Designing a nanobody against Arabidopsis LURP-one-related 7

How does a binder fit a surface that is both oily and charged? The target, Protein LURP-one-related 7 from Arabidopsis thaliana, presents leucines and phenylalanines among lysines and arginines. Covering nonpolar groups is generally favorable, but taking water away from charged ones has a cost. Our binder is a nanobody of 120 residues. Nothing here is measured: all structures and outcomes are computed predictions.

Target sequence: MADSETPYHPDPEDLRRIPVDLFASKKLPGLSSGDLGFADSSEHLVFILRKSSSSLKSLLDSSGVPLFSISRLHNGVWELHKGDVEKRKDLVLTVKRTSKRFSKTESEVSFAGESSENLVIKGVPFQKSCTIYSQDSIVAQTSLMYKLRQIYVGRSKFRLTIFPGSIDHSLVVAMVAIFLQG

Starting nanobody: ELQLVESGGGLVQAGGSLTVSCAASGFTFDDYAMGWSRQAPGKERELVAGITSGGSTYYADTVKGRFTISRDNAKNTLYLQMNSLKPEDTAMYYCAADSLWGDYGEFDYWGQGTQVTVSG

Folding the sequences together gives this model.
């Protein structure tokens, strides 16, 4: 007889061991013209990328509250700061391209402070190809949603898969947004 | 009032070279992804080459090694250098811009096009 005193009940952390998918699109319910939305599988907005002006963009939550500002420096290094583009606060990370060979690009993410390991991003920005590595582990990866039926999509869409780990999803989305521009 | 104006198209012999240009105005050029698309009669528009605001490039397999996209941010100008031209390269060439990153001919803004005709 199976031991019913200890039936398997997944811990919340076990349930979080599955990847989380976000779907990027310029055409989602509740999304303003010119914005890029990251939505869950039910098309509910989770994050919004909005062009502010010049080289500045904001990553917002689903309610439109600014989480981060994204800027590119003259030397091509990208910076991520907390807060609104007009009231930028603490530097969170930088992204610097370390290799470009034909269409393939590699970039390094450096977190502010001394406590974090650098991340590596590899891919082909123009093709929405992006994989974020923490040493040998994959943190997140984009994939194309429109493989065999691409003609139905109209506007560019991609899926971002975030694997279980300690990195905040809003930071992952910000890193992807930076890499695909660079 | 974003404007994209192509120039430099014309008639060229097979095996020849041509540079087309796109003058951009009405926006901060450095912040935009740019691209060249082409459309031959009876065919769908095809993304030929692209360049992100950060300078990463893309080329269609049909032109890789023969075409070079570049941008001069000081002059707000996008270029496409076309070498070893073939009759199959005959098309209307369009400059395109996108404020995020462009994708497979999905650009927000387009120029009027410049005709390239490759004979022989």
């Amino acid at each position: 007889m199976a031991d019913s005193e200890t039936p398997y009940h997944p811990d919340p952390e076990d349930l979080r061991r599955i990847p989380v998918d976000l779907f990027a699109s310029k055409k989602l319910p509740g999304l303003s013209s010119g914005d890029l939305g990251f939505a869950d599988s039910s098309e509910h907005l989770v994050f919004i990328l909005r062009k502010s002006s010049s080289s500045l963009k904001s990553l917002l939550d689903s309610s439109g509250v600014p989480l981060f500002s994204i800027s590119r420096l003259h030397n091509g290094v990208w910076e991520l700061h907390k807060g609104d583009v007009e009231k930028r606060k603490d530097l969170v990370l930088t992204v610097k391209r370390t290799s470009k060979r034909f269409s393939k690009t590699e970039s390094e993410v450096s977190f502010a402070g001394e406590s974090s390991e650098n991340l590596v991003i590899k891919g082909v920005p123009f093709q929405k190809s992006c994989t974020i590595y923490s040493q040998d582990s994959i943190v997140a990866q984009t994939s194309l949603m429109y493989k065999l039926r691409q003609i139905y999509v109209g506007r560019s869409k991609f899926r971002l898969t975030i694997f279980p780990g300690s990195i905040d999803h809003s930071l992952v989305v910000a890193m992807v947004a930076i890499f695909l521009q660079g | 009032e974003l404007q994209l104006v192509e120039s430099g198209g014309g008639l060229v012999q097979a095996g020849g070279s041509l540079t087309v240009s796109c003058a951009a105005s009405g926006f901060t050029f450095d912040d935009y992804a740019m691209g060249w698309s082409r459309q031959a009669p009876g065919k769908e528009r095809e993304l030929v080459a692209g360049i992100t605001s950060g300078g990463s490039t893309y080329y269609a397999d049909t032109v890789k090694g023969r075409f070079t996209i570049s941008r001069d941010n000081a002059k707000n100008t996008l270029y496409l250098q076309m070498n070893s031209l073939k009759p199959e390269d005959t098309a209307m060439y369009y400059c395109a811009a996108d404020s995020l990153w462009g994708d497979y001919g999905e650009f927000d803004y387009w120029g009027q096009g410049t005709q390239v005709t490759v004979s022989g």

Numbering runs sequentially along each chain and follows no antibody scheme. At the start, the binder's CDR3 loop sets Trp101 against target Leu36, Leu49, Lys128, Phe158, Ala177, Leu180 and Gln181, while its acidic residues pair with target Lys26, Lys128 and Arg155. Binder Leu47, Thr52, Tyr58 and Phe107 gather around target Phe126. Each round mutates the current lead, initially this starting design.

Round 1. What is the verdict on L100W/D103E/Y104L, all in CDR3? Result: neutral, as predicted binding goes. Binder Leu100 touches only target Lys57, whereas Trp100 also reaches Leu36, Leu49, Arg50 and Lys51 and hydrogen bonds to the Gly34 backbone. Glu103 preserves the salt bridge to target Lys128, and Leu104 exchanges target Gln127 for Leu144 and a backbone hydrogen bond to Arg155. The broader contact brings no net advantage, and the starting design remains the current lead.

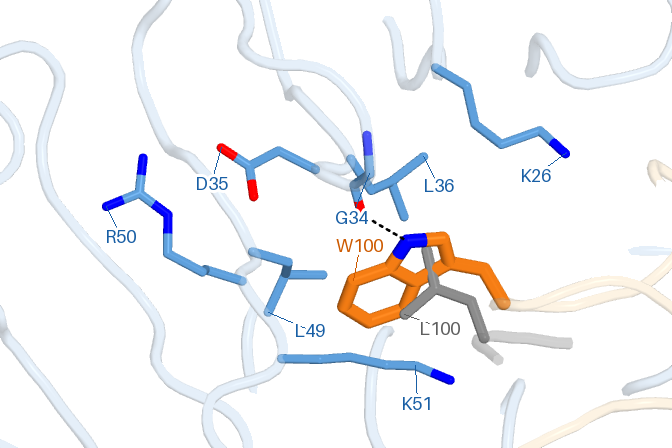
L100W, with the old side chain in gray, the new one in orange, and target residues including Gly34, Leu36, Leu49 and Lys51 in blue. Only one of the repeated predictions is pictured each time, with dashes for its possible hydrogen bonds; the description keeps to bonds found in a majority of the models.

Round 2. Does binding rise after E106D? Result: no, it is predicted to fall. In CDR3, Glu106 lies against target Arg155 and forms a salt bridge with it, while Asp106 finds no lasting partner. Aspartate has the same charge but is one methylene shorter, so the likely problem is reach. Glu106 stays.

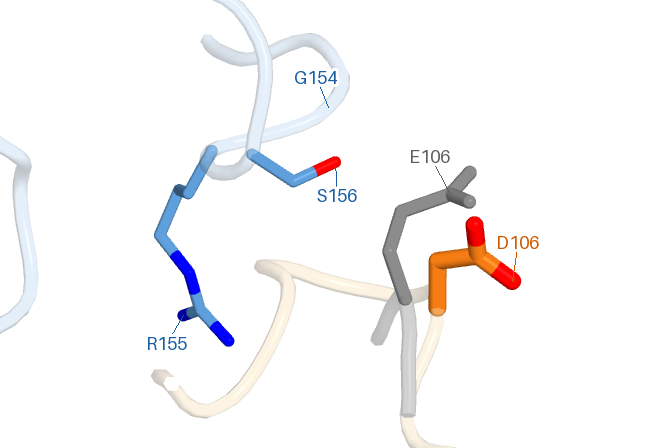
E106D beside target Gly154, Arg155 and Ser156.

Round 3. What does W101F/E106D do to binding? Result: nothing notable; modelled binding holds steady. The smaller Phe101 retains the tryptophan's target partners except Phe158, and Asp106 again loses target Arg155. In CDR1, binder Asp31 gains a salt bridge to target Lys57. Since E106D alone is unfavorable, we may infer that W101F compensates for it here. The pair is not adopted.

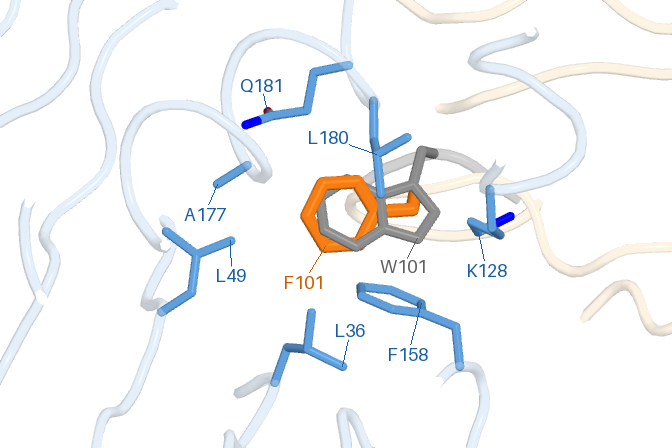
W101F among target Leu36, Leu49, Phe158, Ala177 and Leu180.

Round 4. With L100Y/W101F, is binding to the target tightened or loosened? Result: greatly tightened, by the look of the prediction. Where Leu100 meets only target Lys57, Tyr100 also lies against Gly34, Asp35, Leu36, Leu49 and Lys51, and hydrogen bonds to the backbones of Gly34, Leu49 and Lys51. Phe101 gives up target Leu49 but holds the rest of its largely nonpolar patch. Perhaps the smaller ring at 101 makes room for a large, hydrogen-bonding ring at 100, which could also explain why Trp100 brings no gain beside Trp101 in round 1. Neither mutation is tested alone, so the credit belongs to the pair. This design becomes the current lead.

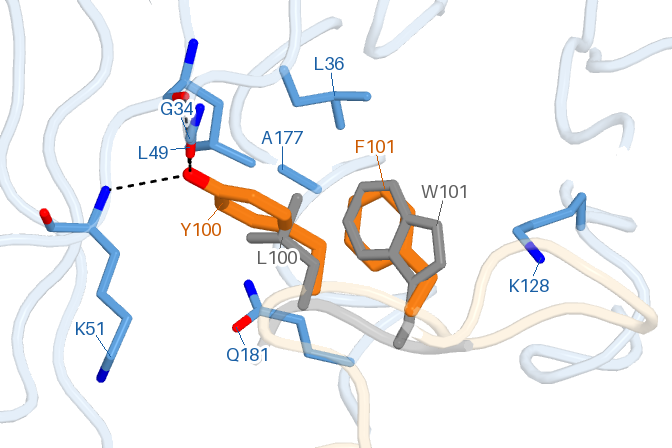
L100Y/W101F with target Gly34, Leu36, Leu49, Lys51, Lys128, Ala177 and Gln181.

Round 5. Does Y104W/G105S leave binding unchanged? Result: probably not; predicted binding seems to go down. Neither CDR3 position has a persistent target contact in the current lead. Trp104 now reaches target Phe126, while Ser105 remains unengaged. These contacts do not explain the apparent decline, and both mutations are dropped.

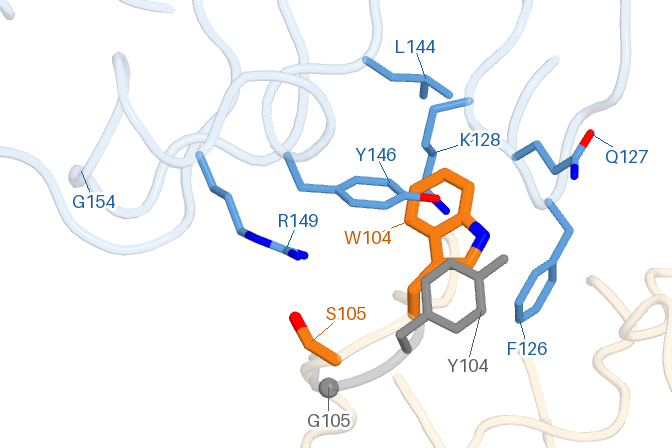
Y104W/G105S with target residues including Phe126, Gln127, Leu144 and Tyr146.

Round 6. What is the verdict on Y100W? Result: neutral in the prediction. Trp100 keeps the hydrogen bond to target Gly34 and loses those to Leu49 and Lys51, but its wider ring adds contact with target Lys26, Arg50 and Gln181. Binder Asp31 also pairs with target Lys57. These gains plausibly balance the lost hydrogen bonds. The current lead keeps Tyr100.

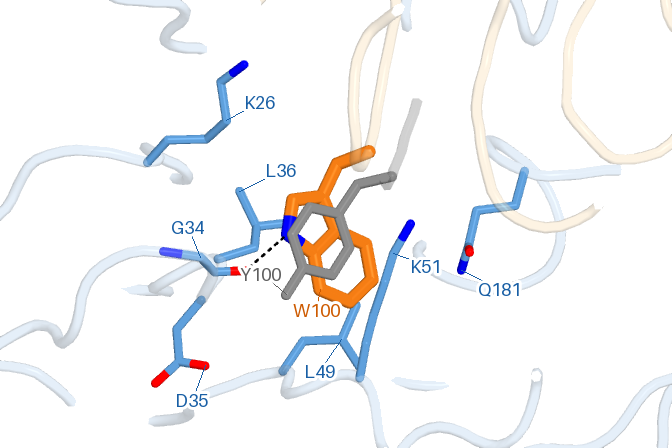
Y100W with target Lys26, Gly34, Leu36, Leu49, Lys51 and Gln181.

Round 7. Does binding rise after Y100W/G105W? Result: no, computed binding stays flat. Trp100 again trades some of tyrosine's hydrogen bonds for contact with target Lys26, Arg50 and Gln181. Trp105, like the glycine it replaces, has no stable hold on the target, so its bulk appears merely tolerated here. The current lead is unchanged.

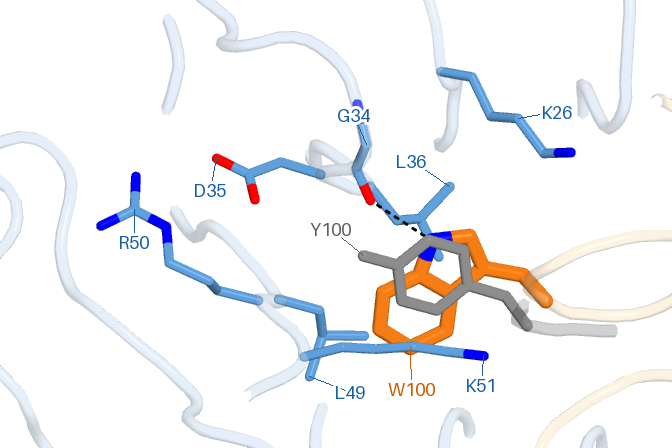
Y100W near target Gly34, Asp35, Leu36, Leu49 and Arg50.

Round 8. What does S99Q/Y100W do to binding? Result: little; predicted binding holds steady. In CDR3, the backbone of Ser99 hydrogen bonds to target Lys57, whereas Gln99 rests against target Gly34. Trp100 occupies its familiar place by target Leu36 and Leu49, bonded to the Gly34 backbone. This looks like an even exchange, and the pair is not kept.

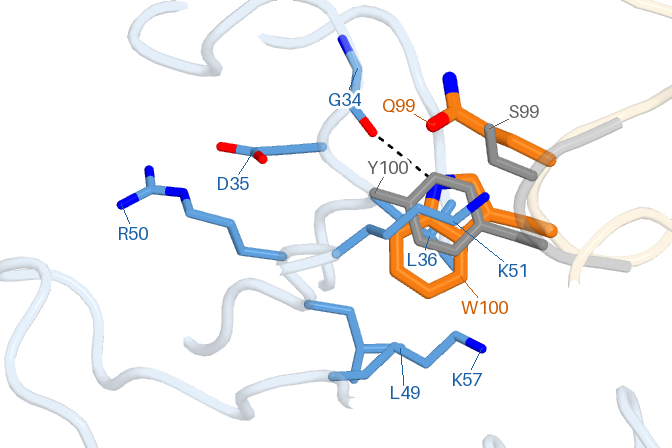
S99Q/Y100W with target Gly34, Leu36, Leu49, Lys51 and Lys57.

Round 9. With Y58S/F101L, is binding tightened or loosened? Result: greatly loosened, according to the prediction. In the current lead, Tyr58 of CDR2 covers target Phe126 and Gln127, and Phe101 sits against the patch around target Leu36, Phe158 and Leu180. The mutant cannot be placed on the target with confidence, so its contacts are unknown. Removing both rings probably strips away important packing, though we cannot divide the blame. Both aromatic residues stay.

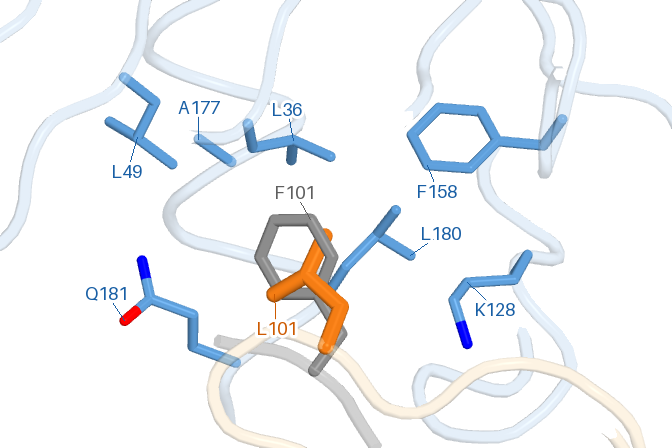
F101L with target Leu36, Leu49, Phe158, Ala177 and Leu180.

Round 10. Does S53E/Y100W/Y104L leave binding unchanged? Result: no, predicted binding goes up slightly. In CDR2, Ser53 hydrogen bonds to target Arg72 and Gln181. Glu53 keeps the backbone-to-backbone bond with Gln181 and forms salt bridges to target Lys57 and Arg72. Trp100 takes over the tyrosine's site by target Gly34 and Leu49, and position 104 has no regular partner before or after. An acid between two basic residues is an attractive explanation, especially as Y100W alone is neutral, but S53E is not isolated. All three mutations enter the current lead.

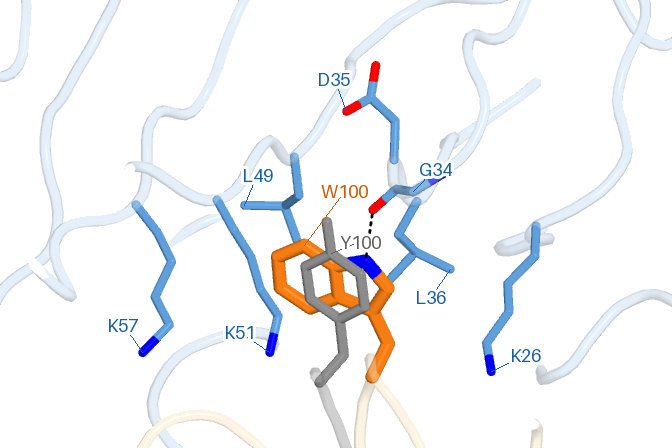
Y100W beside target Lys26, Gly34, Leu36, Leu49, Lys51 and Lys57.

Round 11. What is the verdict on S99Q? Result: neutral for modelled binding. Binder Ser99 now hydrogen bonds to target Lys51 through its backbone, which glutamine can do too. Gln99 adds some packing against that lysine, while binder Asp31 loses its salt bridge to target Lys57. The choice between these side chains seems to matter little, and Ser99 stays.

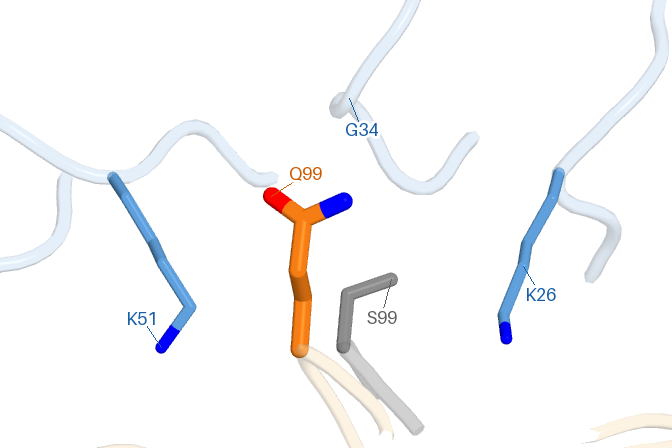
S99Q with target Lys26, Gly34 and Lys51.

Round 12. Does binding rise after I51R/D98F? Result: no, it is expected to fall. Position 51 in CDR2 only grazes target Phe126, as either isoleucine or arginine. In CDR3, Phe98 gives up the aspartate's salt bridge to target Lys26 and leans on Phe126 instead. Losing that charge pair may be costly, as may adding an arginine near a basic surface, and this round cannot separate the two. Neither is carried forward.

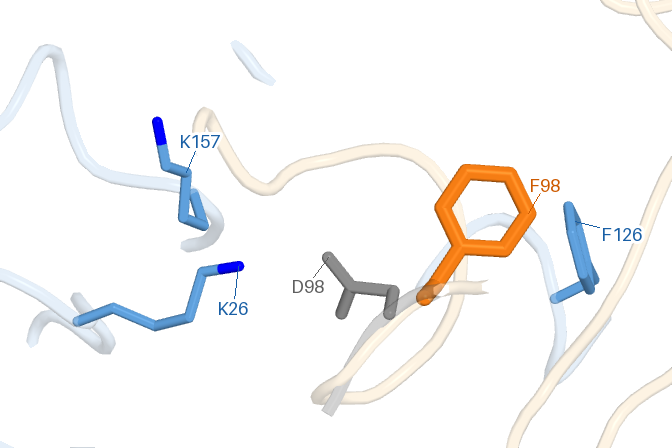
D98F with target Lys26, Phe126 and Lys157.

Round 13. What does S99Q/D103E do to binding? Result: nothing notable in the prediction. Gln99 preserves the backbone hydrogen bond to target Lys51. Binder Asp103 only brushes target Phe126, Lys128 and Lys157, and the longer Glu103 settles against Lys128 and Ser156. Binder Trp100 meanwhile loses touch with target Lys26 and Asp35, so small gains and losses may cancel. The current lead stands.

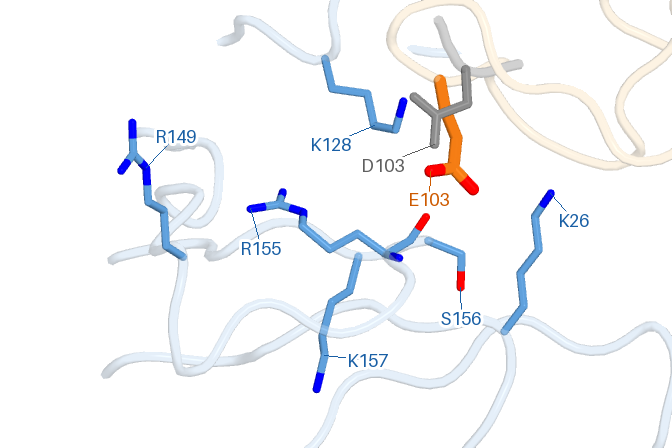
D103E near target Lys128, Arg155, Ser156 and Lys157.

Round 14. With L104Y, is binding tightened or loosened? Result: seemingly neither, as modelled. This restores the original CDR3 tyrosine, and neither it nor leucine engages the target consistently. That suggests Y104L contributes little to the gain in round 10. Leu104 remains.

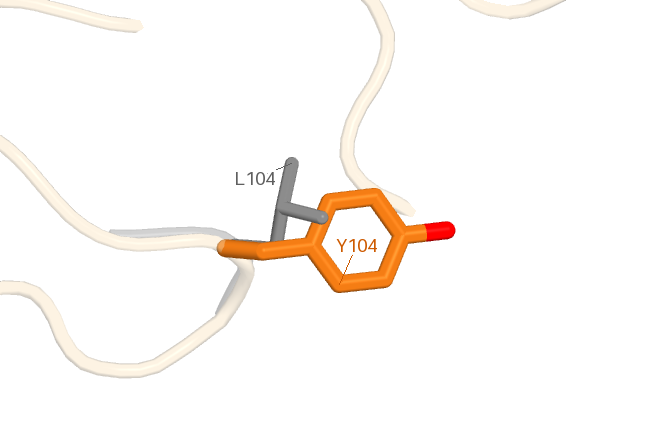
L104Y, with no target residue near enough to be shown.

Round 15. Does G105W leave binding unchanged? Result: no, computed binding goes up slightly. Gly105 in CDR3 has no lasting target contact, and Trp105 makes only a glancing one with target Tyr146. So faint a contact hardly explains the gain, and the same mutation shows no benefit alongside Y100W in round 7, so its effect may depend on the surrounding sequence. Trp105 joins the current lead.

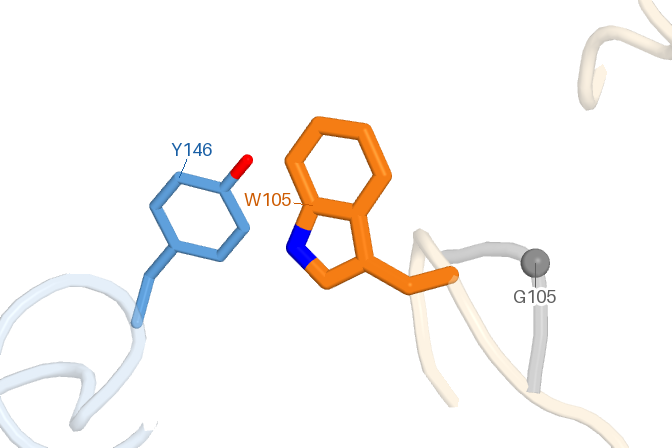
G105W beside target Tyr146.

The best design overall carries S53E/L100W/W101F/Y104L/G105W. It is predicted to bind far better than the start, and its interface is modelled with confidence.

Final nanobody: ELQLVESGGGLVQAGGSLTVSCAASGFTFDDYAMGWSRQAPGKERELVAGITEGGSTYYADTVKGRFTISRDNAKNTLYLQMNSLKPEDTAMYYCAADSWFGDLWEFDYWGQGTQVTVSG

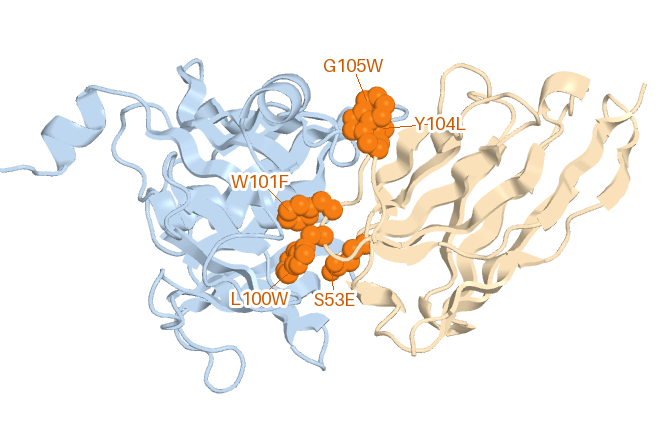
The whole final complex, with the target in pale blue, the binder in pale orange and the side chains that differ from the start as orange spheres.

What, then, does this target want from a binder? Above all, the predictions favor adjacent aromatic residues in CDR3. Position 100 suits tyrosine or tryptophan, which can lie against target Leu36, Leu49 and Lys51 while hydrogen bonding to the Gly34 backbone. Its favored companion is Phe101, set against target Leu36, Phe158, Ala177 and Leu180. The final design also retains binder Leu47, Thr52, Tyr58 and Phe107 around target Phe126, along with CDR2 hydrogen bonds to the backbone of target Gln181 and Gly182.

Around this core, the predictions favor acids facing the target's basic residues. In the final model, binder Asp31 pairs with target Lys57, binder Asp98 and Asp108 with target Lys26, and binder Asp98 and Asp103 with target Lys157. Glutamate is a reasonable choice at binder positions 53 and 106, although their earlier salt bridges are absent from that model. Positions 99, 103 and 104 accept serine or glutamine, either acid, and tyrosine or leucine, respectively, and Trp105 offers a small predicted gain in the final setting. The predictions argue against shortening Glu106 on its own, removing the rings at 58 and 101 together, combining I51R with D98F and, less certainly, combining Y104W with G105S.